# Reading an Interface One Substitution at a Time: A Nanobody Against a DUF1292 Protein

The target is a DUF1292 domain-containing protein from Clostridia.

Target sequence: MRQAEKTDEQIIRTEMCDAEGYRYTYDLLTRESRATASYRLPLYSVRVTLVTPEGKETTAELSDVFADPGRAILFFDHIRENLATPIDLPYIFEDEFHS

Starting nanobody, numbered sequentially along the chain: DVQLVESGGGLVQAGGSLRVSCAASGRTDSIGTMGWFRQAPGKEREFVAAINWIIGITYYADSVKGRFTISRDSAKNTVYLQMNSLKPEDTAVYYCAADTIIRVGRYWREELFDYWGQGTQVTVSS

In silico complex, binder last:
């Protein structure tokens, strides 16, 4: 399990795919929201990292956008199955949340 | 790494306008997101606005929507916050923030940003 960059986040799933010299990494992350000192609500994030054949790395993240783990996993699987890129991610999310 | 320097703060009367700027230097090619936070005396630092660096999608706190505009000048590695229709409750130190991840979200918090400026004071008199 790969550690998140920030101390309050945890990567709970990672999938990697190599295609045409590009490396795609999809991460599902969780953290606890601080509503009060005695109440914590888990929030879920999805991250896409793309490394080009030349070695250039770009990362995008939908931060704290899901409260339901089932919906987070479905979205995670959707973007992975379609090889979504970091540039695609904001637009895919807008379509999913903008009915 | 990335260094951020804010400028343009000052005193302005309620209803007035002010533009603050944040110039980035260092490894600026690694910037994915920039934003503004503010902190009034005795309060926690709060989100104001953010912009994806390459994509250009903008986000605003509800308290500033329609009054503030974030924009970027990529040639100058600078982000701007145009503040119109200023209110006394907008009085705060305004901090520029940057992160290497291209971020989308509804719950913007300071922990998402790795790089911070030293802040510029904005004071709105009634």
């Amino acid at each position: 399990m790969r550690q998140a960059e920030k101390t309050d986040e945890q990567i709970i799933r990672t999938e990697m795919c190599d295609a045409e010299g590009y490396r795609y990494t999809y991460d599902l992350l969780t953290r606890e929201s601080r509503a009060t000192a005695s109440y914590r609500l888990p929030l879920y994030s999805v991250r896409v990292t793309l490394v080009t054949p030349e070695g250039k790395e770009t990362t995008a993240e939908l931060s704290d956008v899901f409260a339901d783990p089932g919906r987070a996993i479905l979205f995670f699987d959707h973007i992975r199955e379609n090889l979504a890129t970091p540039i695609d991610l904001p637009y895919i999310f807008e379509d999913e949340f903008h009915s | 790494d990335v260094q951020l320097v804010e400028s343009g703060g000052g005193l302005v009367q309620a209803g007035g306008s002010l533009r603050v700027s944040c110039a980035a230097s260092g490894r600026t090619d690694s910037i994915g997101t920039m934003g503004w936070f503010r902190q009034a005396p005795g309060k926690e630092r709060e989100f104001v606005a953010a912009i994806n660096w390459i994509i250009g999608i903008t986000y605003y706190a509800d308290s500033v929507k329609g009054r503030f505009t974030i924009s970027r000048d990529s040639a100058k590695n600078t982000v701007y916050l145009q503040m119109n229709s200023l209110k006394p409750e907008d009085t705060a130190v305004y901090y520029c923030a940057a992160d290497t991840i291209i971020r989308v979200g509804r719950y913007w918090r300071e922990e998402l940003f790795d790089y911070w400026g030293q802040g510029t004071q904005v004071t709105v008199s009634s």

Every structure and every verdict on binding below comes from computation; nothing here has been measured at the bench.

## Round 1: R103P/V104G/R109A

This triple substitution changes three CDR3 positions of the starting design, and by the model the result is far less likely to bind. In the template, R103 forms a salt bridge with target E61 and a hydrogen bond to S63. V104 pairs backbone to backbone with E61 and S63 while its side chain rests on L62, P90 and F93. R109 forms salt bridges with D8 and D64, though it also sits near the like-charged R31. For the variant, the model gives no interface reliable enough to read. Losing two positive charges that face target acids may contribute, but the three changes cannot be separated. The starting design remains the template.

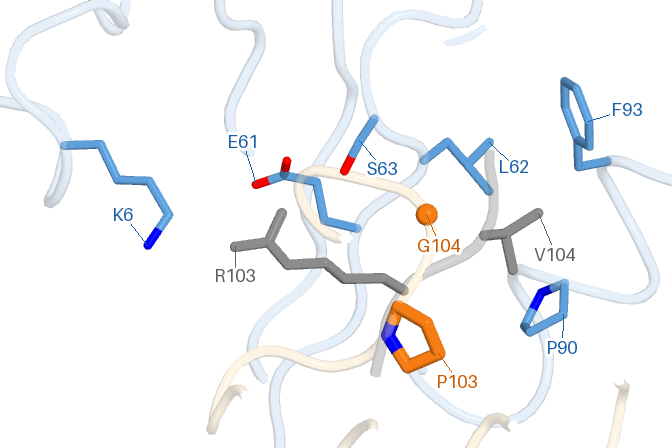
Close-up of R103P and V104G laid onto the earlier design's pose, with the old side chains in gray, the new ones in orange and target residues K6, E61, L62, S63, P90 and F93 in blue. Throughout, dashed lines are the polar contacts of just the one model drawn; the text goes by what most predictions agree on, which may be fewer bonds.

## Round 2: I57T/R103A

One substitution falls in CDR2 and the other in CDR3, and the predicted effect is strongly negative. I57 lies against the ring of target Y91, and R103 again supplies the salt bridge with E61 and the hydrogen bond to S63. Neither T57 nor A103 can be placed with confidence. Alanine has no charge to offer E61, which may explain part of the drop, while threonine is a smaller, more polar partner for Y91. The pair was changed together, so the blame stays shared, and the template is unchanged.

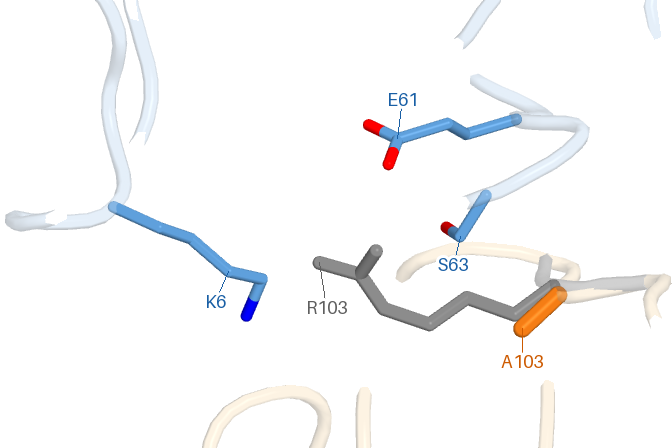
Close-up of R103A, with target residues K6, E61 and S63.

## Round 3: I55Q/I101T/E110D

With one change in CDR2 and two in CDR3, the modelled interface improves, and this variant becomes the new template. I55 packs against target I87, P90 and Y91. Q55 keeps only the I87 packing but adds a hydrogen bond to that residue's backbone, something an isoleucine side chain cannot do, and this may be part of the gain. T101 touches the same T59, A60 and E61 as I101 did, and position 110 has no steady target contact before or after.

The binder also shifts its pose. I57 now reaches P90, and R109 gains a hydrogen bond to the backbone of E32, while R103 comes close to the like-charged R31. The improvement belongs to the set, not to any one member.

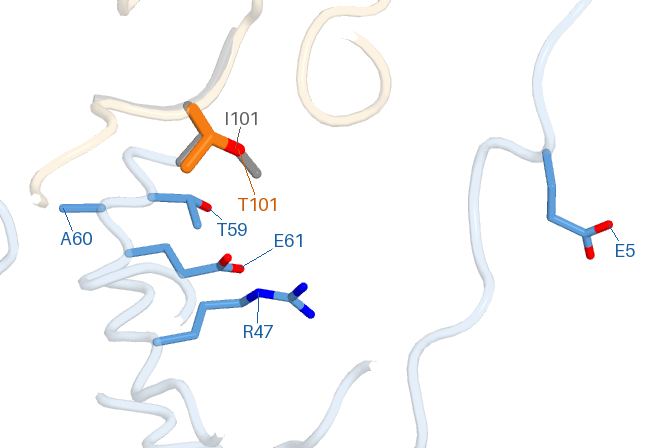
Close-up of I101T, with target residues E5, R47, T59, A60 and E61.

## Round 4: N52H/R103G

This pair, in CDR2 and CDR3, is far less likely to bind, by the model. N52 makes only slight contact with target P90 in the template. R103 does much more: it bridges to E61 and hydrogen-bonds to S63, despite the nearby R31. Neither new residue has a dependable modelled position. Glycine removes the whole arginine side chain, so the loss of charge opposite E61 is a reasonable suspect, though H52 changes at the same time. The round 3 design stays as the template.

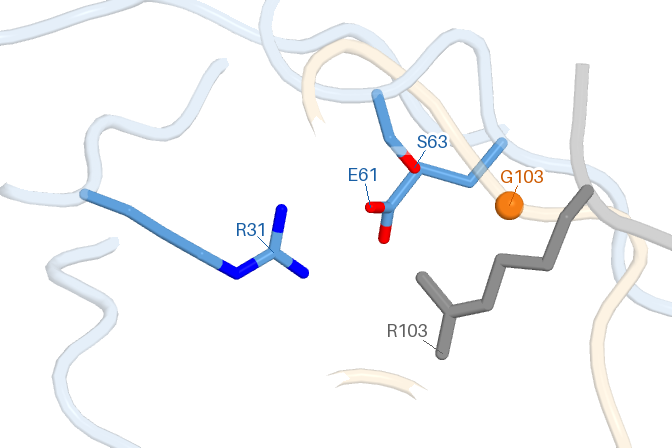
Close-up of R103G laid onto the earlier design's pose, with target residues R31, E61 and S63.

## Round 5: T100Y/T101A

Two neighboring CDR3 residues change here, and the predicted effect is close to neutral. Y100 packs on target T59, which T100 only grazes. A101 keeps T59 but gives up A60 and E61. Around them, R109 picks up salt bridges with D8 and E9 and drops its hydrogen bond to the backbone of E32, while R103 packs on E61, moves away from R31 and loses its hydrogen bond to S63. Gains and losses may simply offset one another. With no clear advantage, the variant is set aside and the template holds.

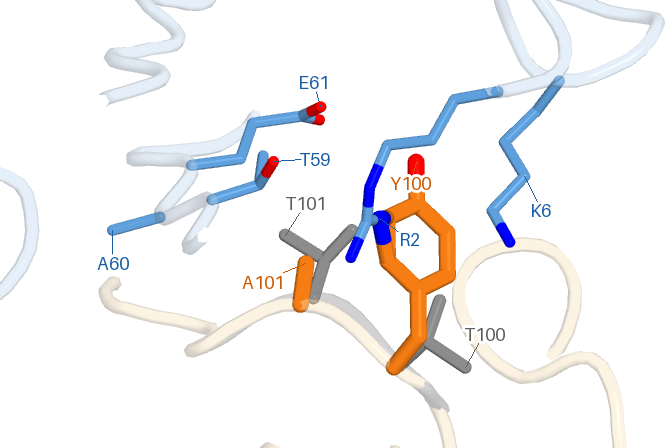
Close-up of T100Y and T101A, with target residues R2, K6, T59, A60 and E61.

## Round 6: V104N/E111Y

Both substitutions are in CDR3, and the modelled interface deteriorates sharply. V104 places its side chain among target L62, P90 and F93, while its backbone pairs with E61 and S63. E111 forms a salt bridge with R34, although D8, another acid, is close by. The model does not settle on a trustworthy arrangement for either replacement. Asparagine is polar where the template offers a hydrophobic side chain to hydrophobic neighbors, a plausible source of trouble, but the lost charge at 111 may matter too. The template is retained.

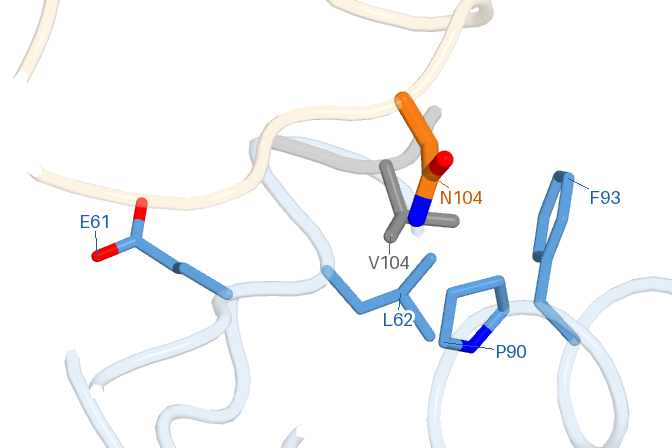
Close-up of V104N laid onto the earlier design's pose, with target residues E61, L62, P90 and F93.

## Round 7: I54E/Y107N

This pair, in CDR2 and CDR3, has a positive predicted effect and becomes the template. Position 54 only skims target I87, as isoleucine or as glutamate. At 107, tyrosine lightly touches S63 and D64, whereas asparagine packs on D64 and hydrogen-bonds to its backbone. A compact polar side chain may suit this spot better than a large aromatic one.

Elsewhere, N52 now packs on P90, and Q55 reaches P90 and Y91. R103 loses its hydrogen bond to S63 but also its closeness to R31, and R109 no longer bonds to the backbone of E32. The new contact at 107 is suggestive, not proof that this substitution alone is responsible.

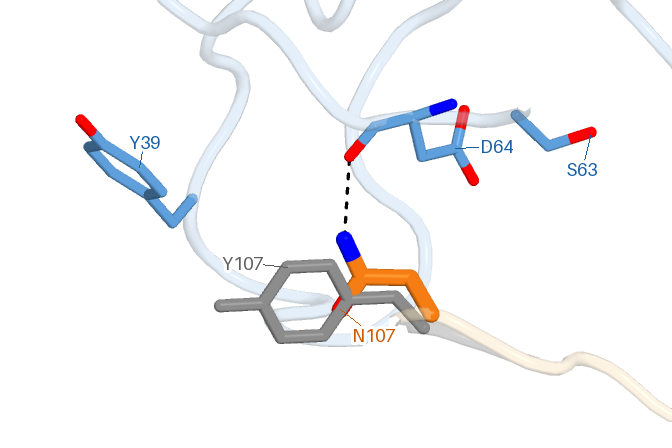
Close-up of Y107N, with target residues Y39, S63 and D64.

## Round 8: V104I/N107K

These two CDR3 substitutions make the design less likely to bind, by the model. I104 reproduces every listed contact of V104: the backbone pairing with E61 and S63, and the packing on L62, L89, P90 and F93. K107, by contrast, loses the hydrogen bond to the D64 backbone and hardly meets that residue. Its positive charge might look attractive beside an aspartate, yet no salt bridge appears in the model.

R103 regains its hydrogen bond to S63, while Y59 and R106 lose contacts with F93 and F97. The weaker contact at 107 is the likelier explanation, but the extra bulk at 104 is not cleared. The round 7 design remains the template.

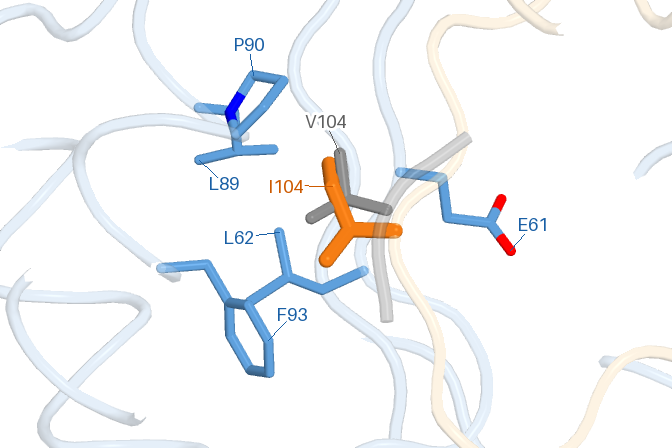
Close-up of V104I, with target residues E61, L62, L89, P90 and F93.

## Round 9: D99S/G105S

With two serines introduced in CDR3, the modelled interface improves, and the variant takes over as the template. D99 gives up a salt bridge with target K6, and S99 finds no steady partner. S105 packs on S63 and hydrogen-bonds to its backbone, where G105 only brushed L62, V65 and F93. Glycine has no side chain with which to make such a bond, so this gain may outweigh the lost salt bridge.

In CDR2, the backbone of Q55 now hydrogen-bonds to Y91, and R103 recovers its bond to S63. Some packing disappears: N52 on P90, I57 on E94 and Y59 on F93.

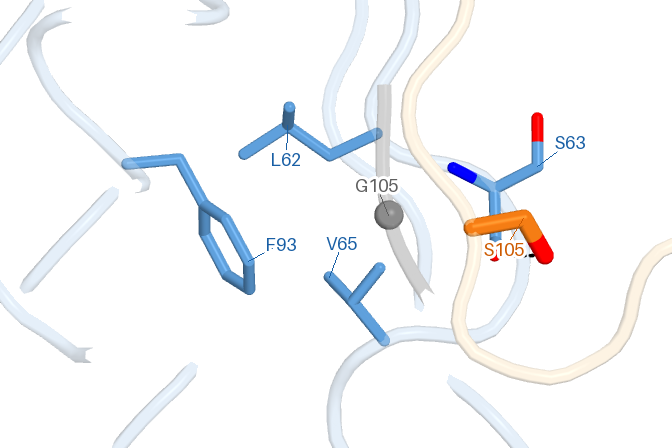
Close-up of G105S, with target residues L62, S63, V65 and F93.

## Round 10: V104I/S105W

For this adjacent CDR3 pair, the predicted effect is strongly negative. I104 keeps all of V104's contacts and adds L89. W105 packs on target S63 and D64 but loses the hydrogen bond that S105 makes to the S63 backbone. R109 also comes off R31, and L112 comes off S63. A large aromatic side chain may be poorly suited to a place where serine fits, although I104 arrives with it and cannot be excluded. The template does not change.

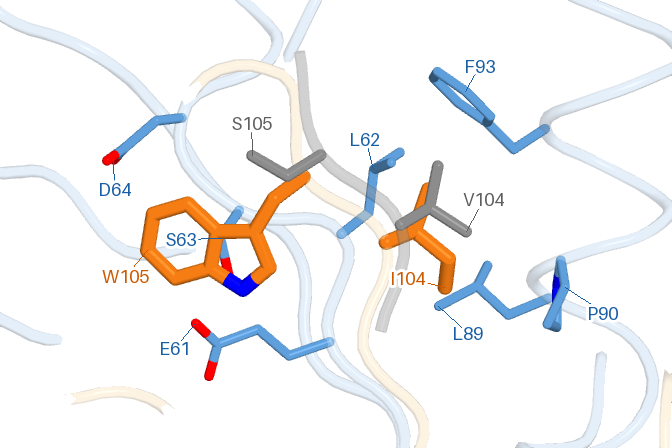
Close-up of V104I and S105W, with target residues E61, L62, S63, D64, L89, P90 and F93.

## Round 11: T100W/L112K

Placed at opposite ends of the CDR3 contact region, these substitutions leave the design much less likely to bind, by the model. T100 makes slight contact with target T59, and L112 packs on S63. With W100 and K112 in place, no interface is predicted with useful certainty. Lysine puts a charge where a hydrophobic side chain had rested, which may be unfavorable, but the bulky tryptophan is an equally open possibility. The round 9 design carries on as the template.

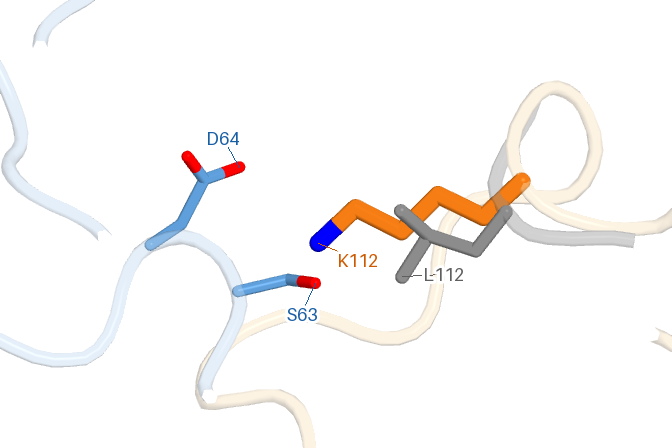
Close-up of L112K laid onto the earlier design's pose, with target residues S63 and D64.

## Round 12: Q55R/T101V/V104R

This triple spans CDR2 and CDR3, and the modelled interface deteriorates badly. Q55 hydrogen-bonds to the I87 backbone through its side chain and to Y91 through its own backbone, while packing on P90 and Y91. T101 lies on T59, A60 and E61. V104 fills its place beside L62, P90 and F93. None of the replacements can be located with confidence. The long, charged arginine at 104 is a poor chemical match for those hydrophobic neighbors, a likely but unisolated cause. The template stays.

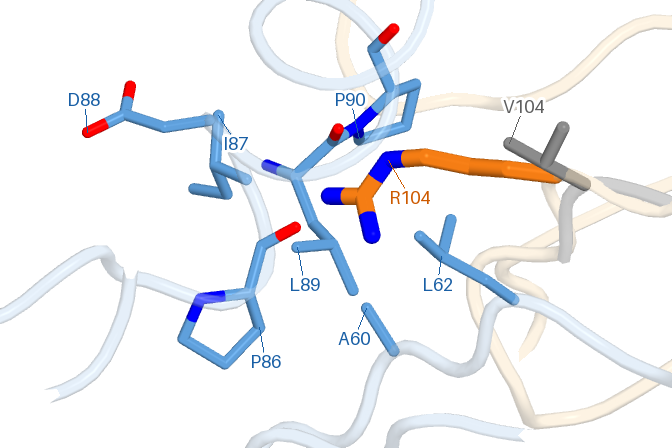
Close-up of V104R laid onto the earlier design's pose, with target residues A60, L62, P86, I87, D88, L89 and P90.

## Round 13: T101I/R109D

Two CDR3 positions change, and the model sees almost no difference in binding. I101 retains T59 and A60 but not E61. At 109 the charges trade places: arginine bridges to target D64 and sits near R31, whereas aspartate bridges to R31 and sits near D64. Each version therefore has one attractive and one repulsive neighbor, which may be why the balance barely moves. E111 also gains a salt bridge with R31 and a hydrogen bond to T7, and E54 packs on I87. The existing template is kept.

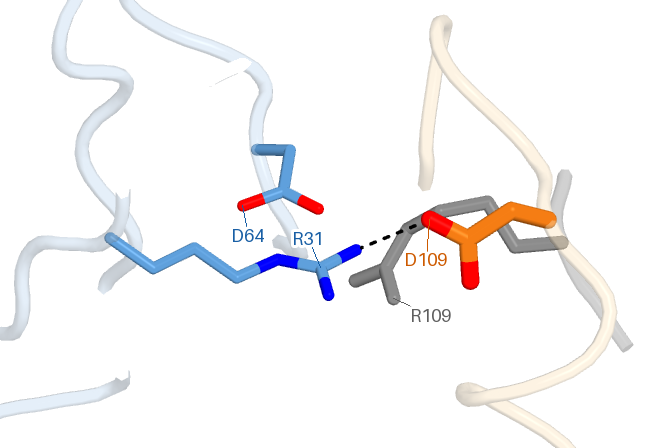
Close-up of R109D, with target residues R31 and D64.

## Round 14: S105T/R106Y

These neighboring CDR3 substitutions leave the predicted binding about level. T105 keeps both the packing on target S63 and the hydrogen bond to its backbone, as expected from another small hydroxyl side chain. R106 hydrogen-bonds to the backbone of V65; Y106 instead packs on V65 and F93. R103 loses its bond to S63, R109 its packing on R31, and L112 its packing on S63, yet the overall prediction hardly responds. The template remains in place.

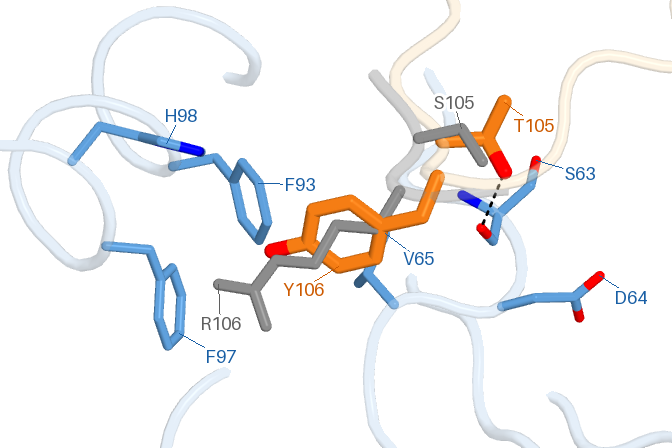
Close-up of S105T and R106Y, with target residues S63, D64, V65, F93, F97 and H98.

## Round 15: I102L/S105L

Two leucines enter CDR3, and the design becomes far less likely to bind, by the model. I102 pairs through its backbone with target T59 and E61, and its side chain packs on A60, P86, I87 and P90. S105 holds the backbone of S63. The variant yields no pose firm enough to interpret. L105 cannot replace serine's side-chain hydrogen bond, one possible reason, while the change of shape at 102 is another suspect. The template is untouched.

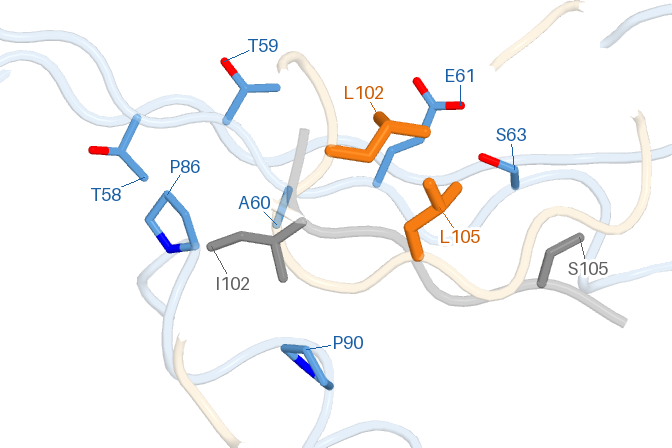
Close-up of I102L and S105L laid onto the earlier design's pose, with target residues T58, T59, A60, E61, S63, P86 and P90.

## Round 16: N52Y/R109E

Here CDR2 gains an aromatic residue and CDR3 reverses a charge, and the predicted effect is strongly negative. Y52 packs on target P90, which N52 only grazes. E109 forms a salt bridge with R31 and packs on R34, replacing the arginine's bridge to D64. Meanwhile Q55 loses its hydrogen bonds to I87 and Y91 and its packing on P90. The bulk of Y52 may disturb its CDR2 neighbor, though the pair does not prove it. R103 also ends up near the like-charged K6. The template holds.

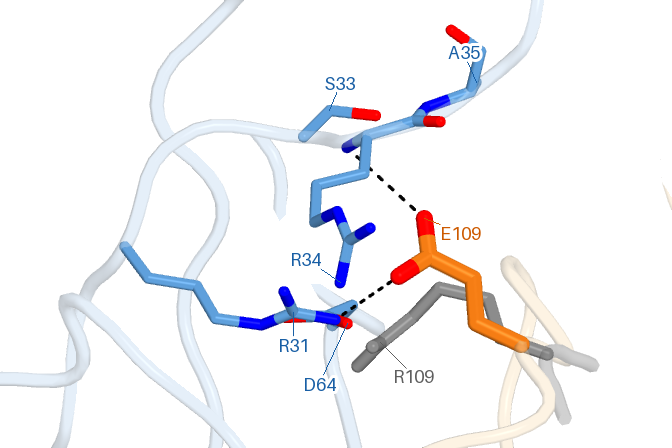
Close-up of R109E, with target residues R31, S33, R34, A35 and D64.

## Round 17: N52H/T101K/I102L

One CDR2 and two CDR3 substitutions combine here, and the modelled interface deteriorates greatly. H52 packs on target P90, and Q55 loses its bonds to I87 and Y91 along with its own P90 packing. K101 gives up A60 and E61 and lies close to R47, another positive charge. L102 keeps the backbone pairing with T59 and E61 but retains only A60 from the side-chain packing. Repulsion between K101 and R47 may add to the damage, but no single change can be held responsible. The round 9 design remains the template.

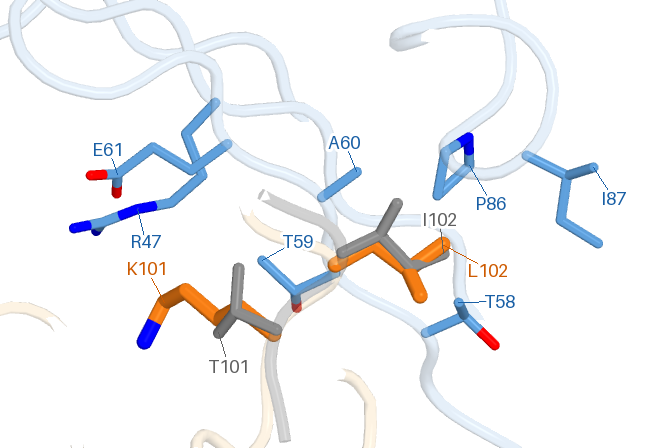
Close-up of T101K and I102L, with target residues R47, T58, T59, A60, E61, P86 and I87.

## The Final Design

The best design overall is the one from round 9. It carries I54E, I55Q, D99S, I101T, G105S, Y107N and E110D, and the model rates it far more likely to bind than the starting nanobody.

Final sequence: DVQLVESGGGLVQAGGSLRVSCAASGRTDSIGTMGWFRQAPGKEREFVAAINWEQGITYYADSVKGRFTISRDSAKNTVYLQMNSLKPEDTAVYYCAASTTIRVSRNWRDELFDYWGQGTQVTVSS

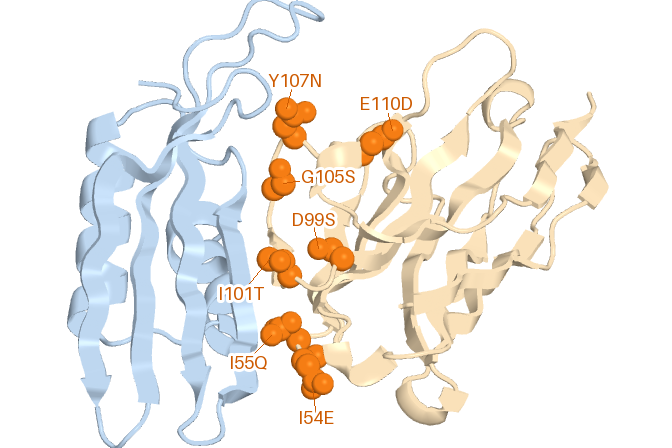
The whole final complex, with the target in pale blue, the binder in pale orange and the side chains that differ from the start as orange spheres.

## What This Target Wants from a Binder

The predictions favor a CDR3 that pairs its backbone with the target strand around T59, E61 and S63, supported by CDR2 against I87, P90 and Y91.

At 104, they favor a modest hydrophobic side chain. Glycine, asparagine and arginine all appear in failing combinations, and isoleucine preserves the contacts without ever appearing in an improvement. At 102, isoleucine is the safer choice, since leucine appears only in two failing sets. Arginine at 103 suits E61 and S63; every replacement tried fares far worse, always with a companion change.

Small polar side chains look useful at 105 and 107. Serine or threonine at 105 can hold the S63 backbone, while tryptophan and leucine occur in poor designs. Asparagine at 107 reaches the D64 backbone, and lysine does not. At 55, glutamine serves the I87 backbone well in the model.

Some positions appear more forgiving. Threonine, alanine and isoleucine are all tolerated at 101, though lysine sits near R47 in a failing set. At 109, arginine and aspartate come out about even, so charge sign alone does not decide the outcome there.

The predictions advise caution with histidine or tyrosine at 52, with polar replacement of I57, and with a charge in place of L112. Each warning comes from combined substitutions, so each is a hypothesis to test singly, not a settled rule.